# Fitting a helical minibinder to the strands of GrlR

A surface built from β-strands poses an awkward chemical problem. Greasy side chains lie beside charged and polar ones, so a binder must cover the first kind without leaving the others cut off from water and short of partners. The site here, on the negative regulator GrlR from Enterobacterales, offered such a mixture across its strands and neighboring loops.

The target sequence: MKDGIYRVTFDSNQNDYGFGIVTVRNGSINGGDHTCYYQGVFVGDKVDLRVVTYNKNNTSVFGDLDKFNLDLSFREMPGGAVFDGCVSGRSDLKLKGSMHFLDDAV

The starting design, a 71-residue minibinder that met the site with two helices: NEDLREFLRFLQERYDSISEKVDENARNLAAAIKRGDEEAVKKIKRKIANLEQNMGLLAEEIEELEEKLAQ

Here is the predicted structure of the unmutated complex.
């Protein structure tokens, strides 16, 4: 995955939608949206992404989950990537999305 | 190229899905207004705004990919 700043869009199978910003740098992915922040490390094409709700006025795309991990698989695309996966330990809670390169990381 | 077309199909399918949810929520909004459910009205308006923001981002990305395919 090319280092850089990416816009992400995603939706869950709970009919919820979100978007945010992530930075990819040296095999790490970190970022957030208006509700949550995310942290993870790529192991090949996979990430165990830690997600934490920091804004108590909002809920995550999985409703009542404030803190969870996502088991995500990434596939590189021209100018970005697509991803899919589920909440760790909850394969019934699925998420998919894409990320689009915006700019270099410093 | 096949990767660009696959990416475009992925984005288009998501765009179409969100567009359907906007239409569904527009009907739910009209119903909530008729019954005077102020909390539902506020909640549905926020959901529609979020869905429309996602559609706008996807539309921009779709246009960029379509331009790349036209080259």
């Amino acid at each position: 995955m090319k280092d850089g700043i990416y816009r992400v869009t995603f939706d869950s199978n709970q009919n919820d939608y979100g978007f945010g910003i992530v930075t990819v740098r040296n095999g790490s992915i970190n970022g957030g949206d208006h509700t949550c922040y995310y942290q993870g490390v790529f192991v090949g094409d996979k990430v165990d992404l830690r997600v934490v709700t920091y804004n108590k006025n909002n809920t995550s795309v999985f409703g009542d989950l404030d803190k969870f991990n996502l088991d995500l698989s990434f596939r590189e695309m021209p100018g970005g990537a697509v991803f899919d996966g589920c909440v760790s330990g909850r394969s019934d809670l699925k998420l998919k999305g894409s990320m689009h390169f915006l700019d270099d990381a410093v | 190229n096949e990767d660009l077309r696959e990416f475009l199909r992925f984005l288009q399918e998501r765009y179409d899905s969100i567009s359907e949810k906007v239409d569904e929520n527009a009907r739910n909004l009209a119903a909530a207004i008729k019954r005077g459910d102020e909390e539902a009205v506020k909640k549905i308006k926020r959901k529609i705004a979020n869905l429309e923001q996602n559609m706008g981002l996807l539309a921009e990305e779709i246009e960029e990919l379509e331009e790349k395919l036209a080259q």

A script chose the mutations, and each candidate was built on the current lead and compared with it. All structures and binding outcomes were computed, and none was measured.

## 1. L51K

L51K was predicted to strengthen binding. The leucine on helix 2 had rested against target Y17, and the lysine did the same, so the contacts did not explain the gain. Lysine's long hydrocarbon stem can lie along an aromatic ring while its charged tip stays in water. This candidate became the current lead.

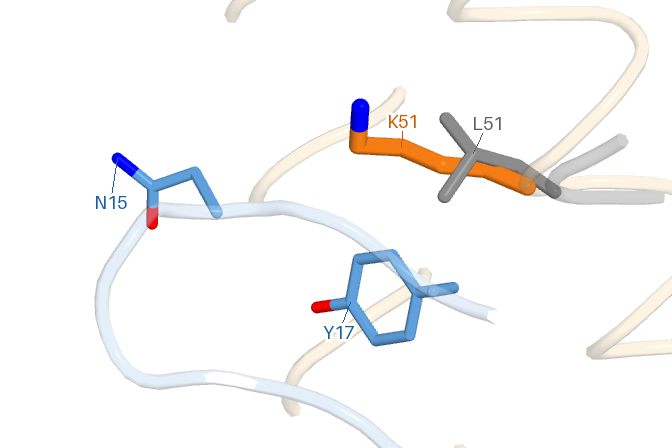
L51K beside target N15 and Y17, with the old side chain in gray, the new one in orange and target residues in blue. Only one of the repeated predictions is pictured each time, with dashes for its possible hydrogen bonds; only those that persist from model to model count as bonds in the text.

## 2. L11T + I18R + N54V + E60I

With L11T + I18R + N54V + E60I, predicted binding was essentially unchanged. On helix 1, R18 still touched target Y17 and added a salt bridge to target D11 and a hydrogen bond to the backbone of target F10, while T11 lost leucine's contact with target H100. On helix 2, V54 reached beyond target Y17 to T9, G18 and F19, and position 60 still only grazed target R7. Gains and losses may have canceled, and the mutations were not kept.

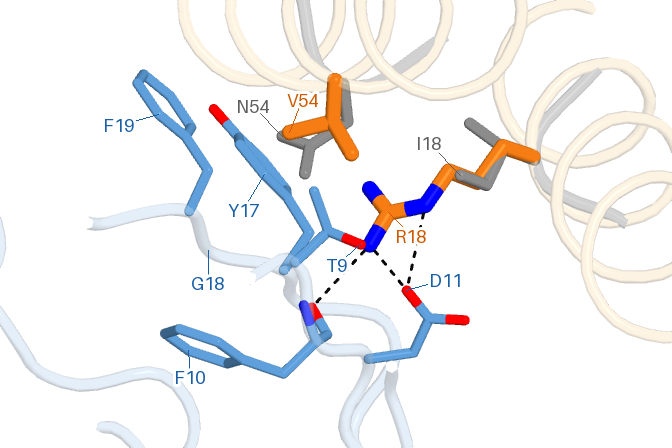
N54V and I18R with target T9, F10, D11, Y17, G18 and F19.

## 3. L4V + F7L + L11H + L58Y

The candidate carrying L4V + F7L + L11H + L58Y was less likely to bind, by the model. In the current lead, binder L4 met target P78, F7 covered target M77, V82, S98 and H100, L11 touched target H100, and L58 brushed target T9. The mutant could not be placed reliably and was dropped. Lost hydrophobic packing along helix 1 was a plausible cause, though no single mutation could be blamed.

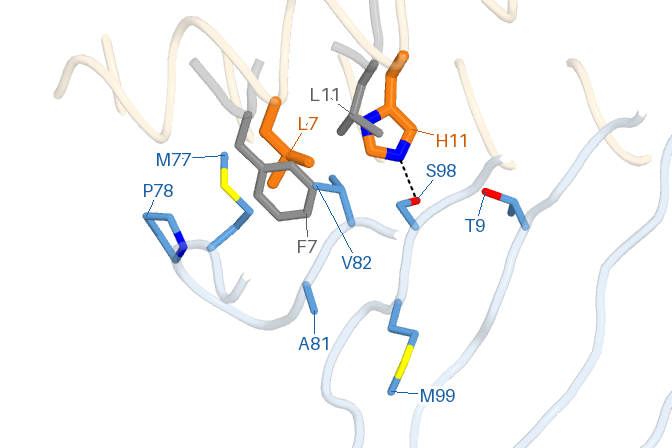
F7L and L11H near target T9, M77, V82 and S98.

## 4. F7T + L11F + R14V + E60R

F7T + L11F + R14V + E60R was predicted to weaken binding sharply, and no trustworthy complex emerged. Besides the ring of F7, the binder gave up R14 on helix 1, which had formed a salt bridge with target D11 and hydrogen bonds with target T9 and S98. Either loss could have mattered, as could the changes beside target H100 and R7. The current lead stood.

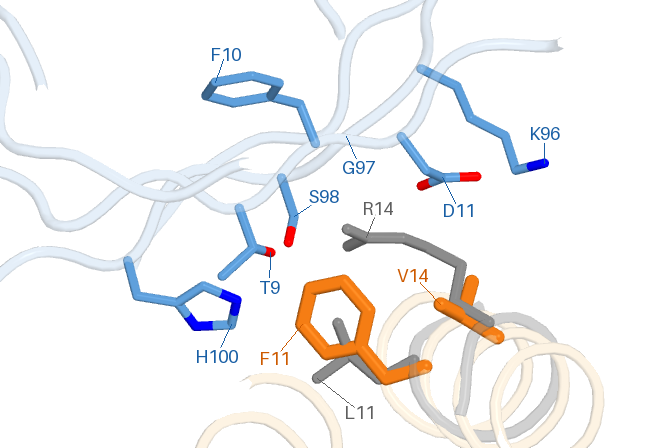
R14V and L11F laid onto the earlier design's pose, near target T9, D11, S98 and H100.

## 5. E61L

On its own, E61L made the design far less likely to bind, by the model. This helix 2 glutamate had paired with target R7 and hydrogen-bonded to target H100. Leucine can do neither, which probably explained why the binder's position became uncertain. The glutamate stayed.

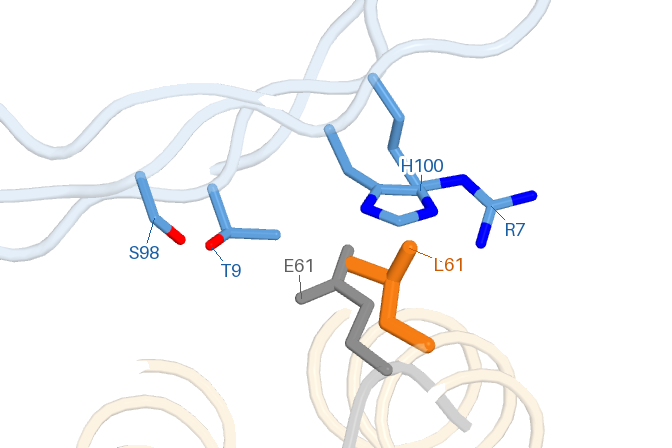
E61L with target R7, T9, S98 and H100.

## 6. L57I

The L57I candidate was predicted to bind more tightly. Both side chains sat on helix 2 against target R7, T9 and F19. Isoleucine branches closer to the backbone and may have fitted this patch more snugly, although the unchanged partners left the reason open. L57I joined L51K in the current lead.

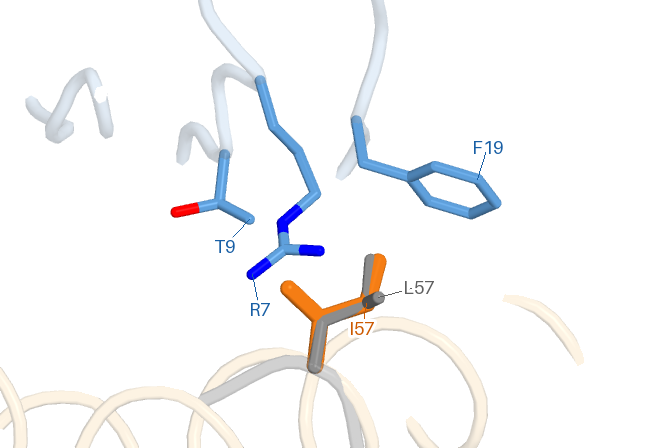
L57I with target R7, T9 and F19.

## 7. F7I

F7I was predicted to destabilize the complex. The isoleucine still met target M77 and V82 but no longer reached S98 or H100. Its helix 1 neighbors shifted too: binder L4 and L11 picked up contacts, D3 and E6 lost some, and F10 traded target G97 for K96. The smaller side chain seemed unable to span the patch that the ring had covered, and it was not kept.

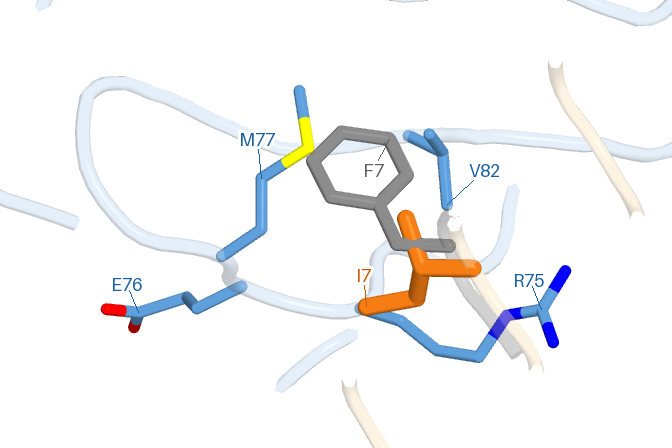
F7I with target R75, E76, M77 and V82, the old binder laid onto the new pose.

## 8. R14Q

After R14Q, the design was predicted to bind much more weakly. The arginine had tied several target strands together, hydrogen-bonding to S98 and to both the side chain and backbone of T9, lying against G97 and pairing with D11. Glutamine is shorter and neutral, and probably could not sustain that network. The model found no convincing placement, and the candidate was discarded.

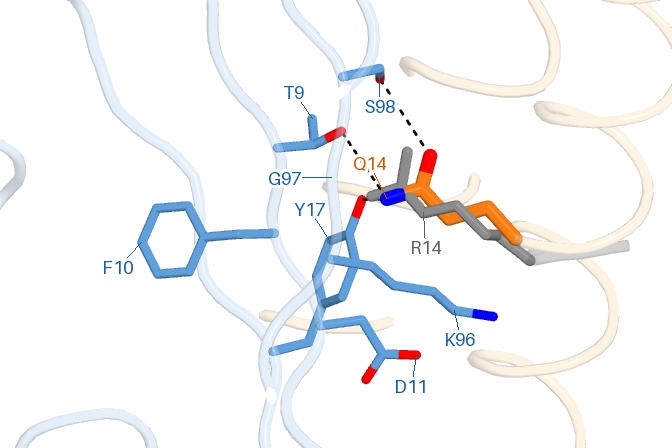
R14Q among target T9, D11, G97 and S98.

## 9. E6W + R14E + K21W + N54H

Binding was far less likely, by the model, with E6W + R14E + K21W + N54H. Binder E6 had formed a salt bridge with target R75, K21 had touched target N15, and N54 had met target Y17 and G18. R14E put a negative charge where arginine had faced target D11, suggesting repulsion, but the simultaneous changes and an unreliable structure left that unproven. None was carried forward.

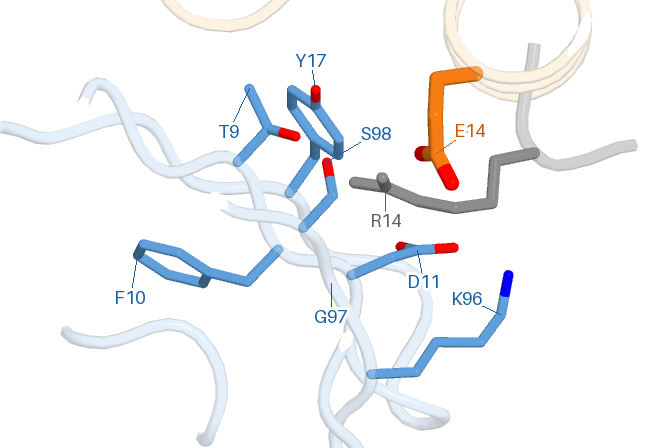
R14E near target T9, D11, K96 and S98.

## 10. R14L

R14L was predicted to destabilize the complex severely, and the binder's orientation was left in doubt. Leucine can mimic part of arginine's stem but offers no polar partner for target T9, D11 or S98. Hydrophobic contact alone was apparently not enough here, so the arginine remained.

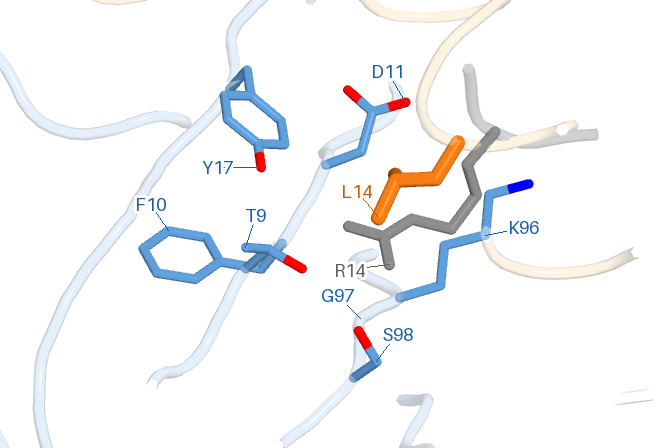
R14L with target T9, D11, G97 and S98.

## 11. F10W + S17Y + N50I + E61D

The combination F10W + S17Y + N50I + E61D was predicted to bind far more weakly. Binder W10 kept target V82 but lost G97, and binder F7 slipped away from target S98. The new tyrosine only skimmed target N15 and Y17, while binder I50 settled against target Y17. Although shorter than glutamate, D61 preserved the salt bridge to target R7 and the hydrogen bond to H100, losing only its packing against R7. These modest changes did not clearly account for so large a drop, and the set was rejected.

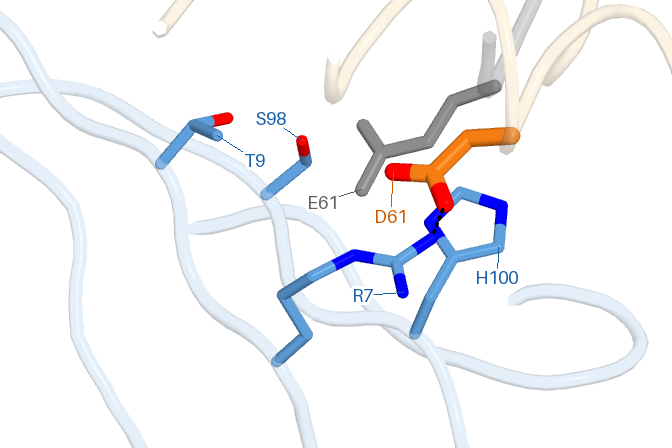
E61D with target R7, T9, S98 and H100.

## 12. E61I

E61I was predicted to weaken binding greatly. Isoleucine still lay against target R7 and H100, but the salt bridge and hydrogen bond were gone. Binder R14 also lost contact with target G97, as did I57 with target T9. Binder E60 took up a salt bridge with target R7 without rescuing the candidate, suggesting that the acid's exact location mattered. The current lead kept E61.

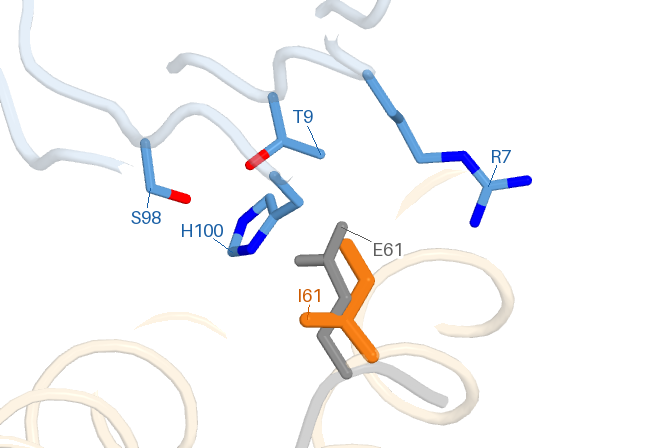
E61I beside target R7, T9, S98 and H100.

## 13. E6Y + F7I + K21Y + K47N

By the model, E6Y + F7I + K21Y + K47N left the design much less likely to bind. It removed the acid that paired with target R75, repeated the unfavorable F7I and replaced the lysine beside target N15, whereas binder K47 had made no lasting contact. Without a dependable structure, the loss could not be divided among the mutations, and all were dropped.

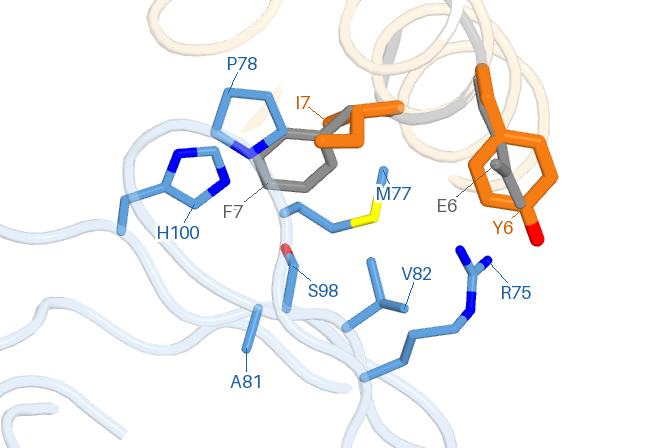
F7I and E6Y laid onto the earlier design's pose, near target R75, M77, V82, S98 and H100.

## 14. K21H

K21H was predicted to stabilize the complex. The helix 1 lysine had simply leaned on target N15. Histidine kept that contact and added hydrogen bonds to target N15 and Y17, perhaps because its compact ring held polar atoms at a suitable distance. The mutation entered the current lead.

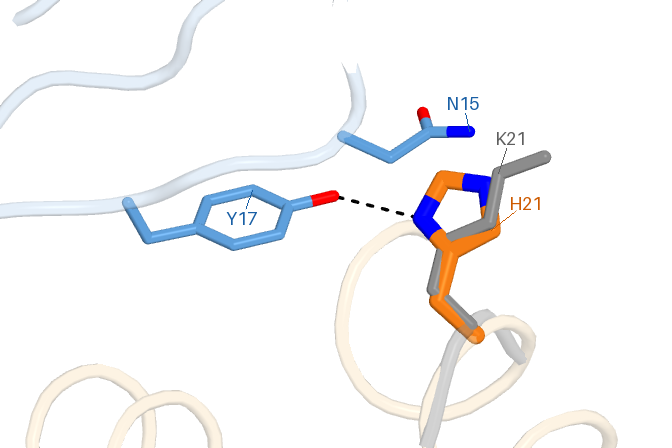
K21H with target N15 and Y17.

## 15. R14K

The R14K candidate was predicted to bind far more weakly, and the model could not settle on where it sat. Lysine retained the positive charge that had complemented target D11. However, its amine cannot reproduce the broad, flat array of hydrogen bond donors in arginine, which seemed necessary to engage target T9 and S98 as well. R14 was retained.

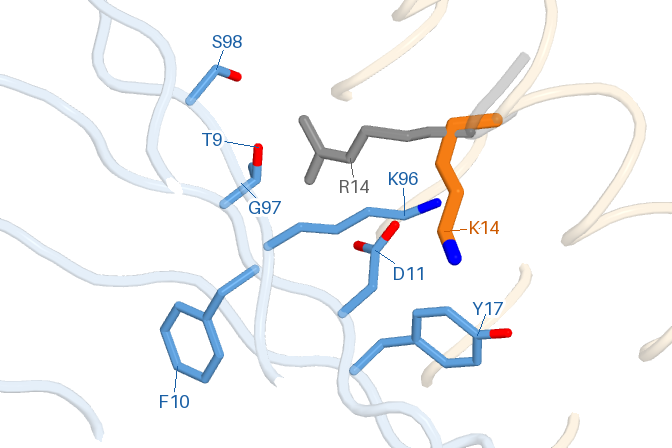
R14K laid onto the earlier design's pose, with target T9, D11, G97 and S98.

## 16. I18V + R46Y + N54V + E60L

Together, I18V + R46Y + N54V + E60L were predicted to strengthen binding. Binder V18 stayed against target Y17 and hydrogen-bonded to it through its own backbone. Where R46 had made no steady contact, Y46 reached the target's loops, hydrogen-bonding to T35 and resting on N58. V54 extended its packing from target Y17 and G18 to F19, a reasonable match of nonpolar side chain and aromatic surface, while L60 remained at the fringe of target R7.

Nearby, binder N50 moved its hydrogen bond from the backbone of target Y17 to target H34. No mutation could take sole credit, and all four passed into the current lead.

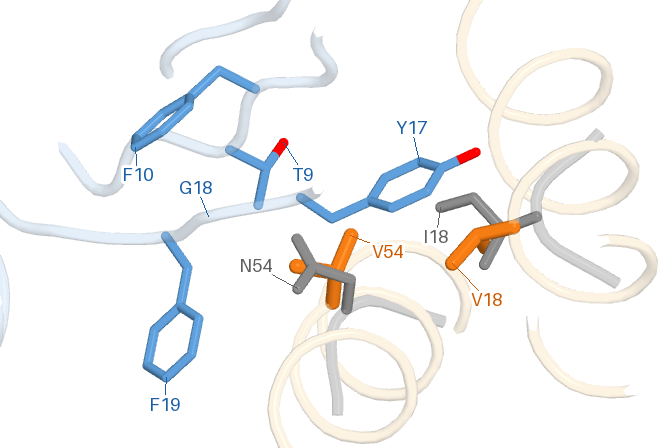
N54V and I18V with target T9, F10, Y17, G18 and F19.

## 17. F7Q

With F7Q, the design was predicted to bind more weakly. Glutamine touched only target M77, giving up V82, S98 and H100, and binder E6 also lost contact with M77. As with isoleucine, incomplete coverage of the patch was the likely cause. The phenylalanine stayed.

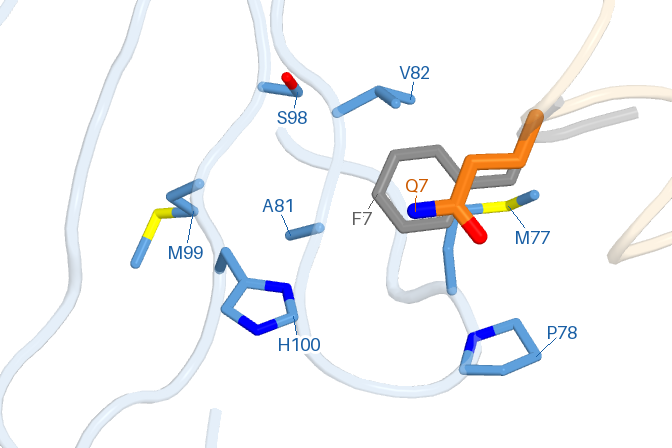
F7Q near target M77, V82, S98 and H100.

## 18. D3A

D3A left predicted binding about where it was. Near the start of helix 1, alanine met target P78 just as aspartate had, suggesting that this contact did not need a charge. The current lead was unchanged.

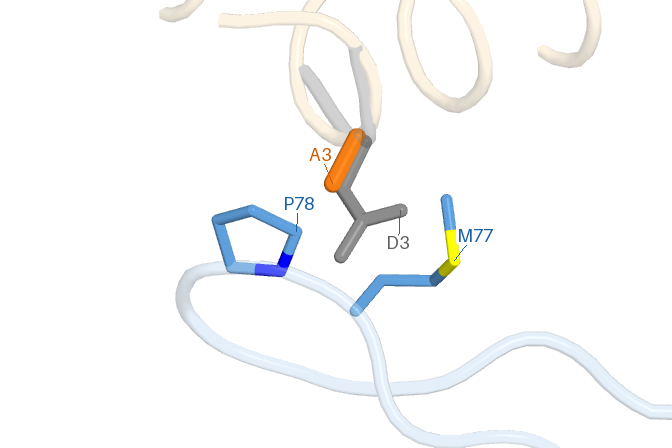
D3A beside target M77 and P78.

## 19. F7V + F10Q + R14N + V54Y

F7V + F10Q + R14N + V54Y was predicted to destabilize the complex badly, and it yielded no credible binding arrangement. The binder lost both rings that had covered target V82, along with the arginine network around target D11, and gained bulk where V54 had met target Y17, G18 and F19. The single mutations at positions 7 and 14 made those sites likely contributors. The candidate was set aside.

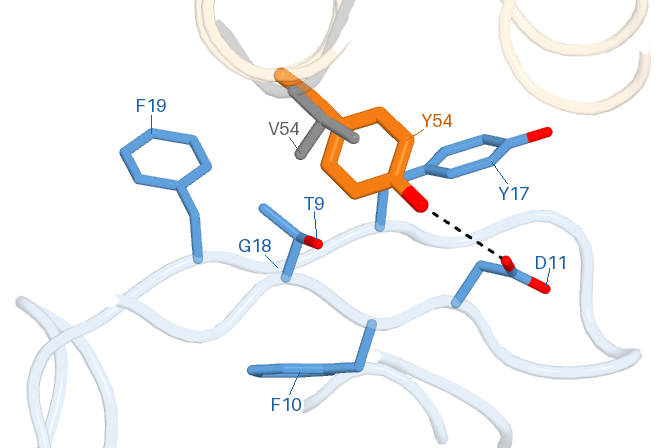
V54Y near target T9, Y17, G18 and F19.

## The resulting design

The best design was candidate 16, which carried I18V + K21H + R46Y + L51K + N54V + L57I + E60L. It was far more likely to bind than the starting design, by the model, and its interface was predicted with confidence.

Its sequence: NEDLREFLRFLQERYDSVSEHVDENARNLAAAIKRGDEEAVKKIKYKIANKEQVMGILALEIEELEEKLAQ

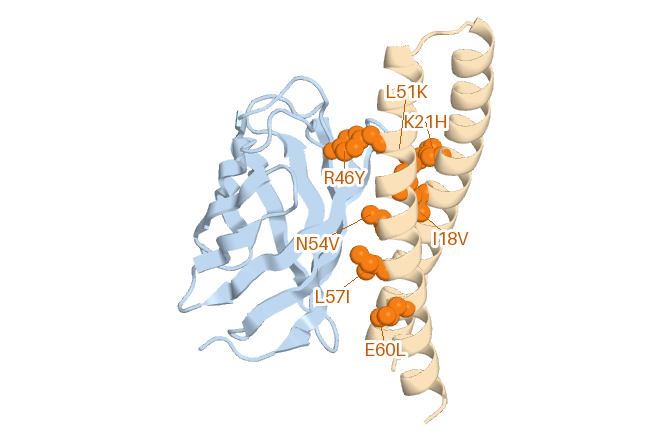
The whole complex, with GrlR in pale blue, the binder in pale orange and the side chains that differ from the start as orange spheres.

## What GrlR wants from a binder

The predictions favored precise polar anchors. Binder position 14 called for arginine to engage target T9, D11 and S98, and glutamine, leucine and even lysine were poor substitutes. Position 61 called for glutamate facing target R7 and H100, with aspartate never tested alone. At position 7, phenylalanine was preferred, spanning target M77, V82, S98 and H100 alongside the packing of binder F10.

The predicted gains lay mostly around the target strand from N15 to F19. There the model favored histidine at binder position 21, isoleucine at 57 and lysine at 51, which in the best design also paired with target D16. Valines at 18 and 54 and a loop-contacting tyrosine at 46 were favored as part of a group, while positions 3 and 60 appeared tolerant. The predictions argued against replacing the arginine at 14, making position 61 hydrophobic, or trading the ring at 7 for a smaller or polar side chain.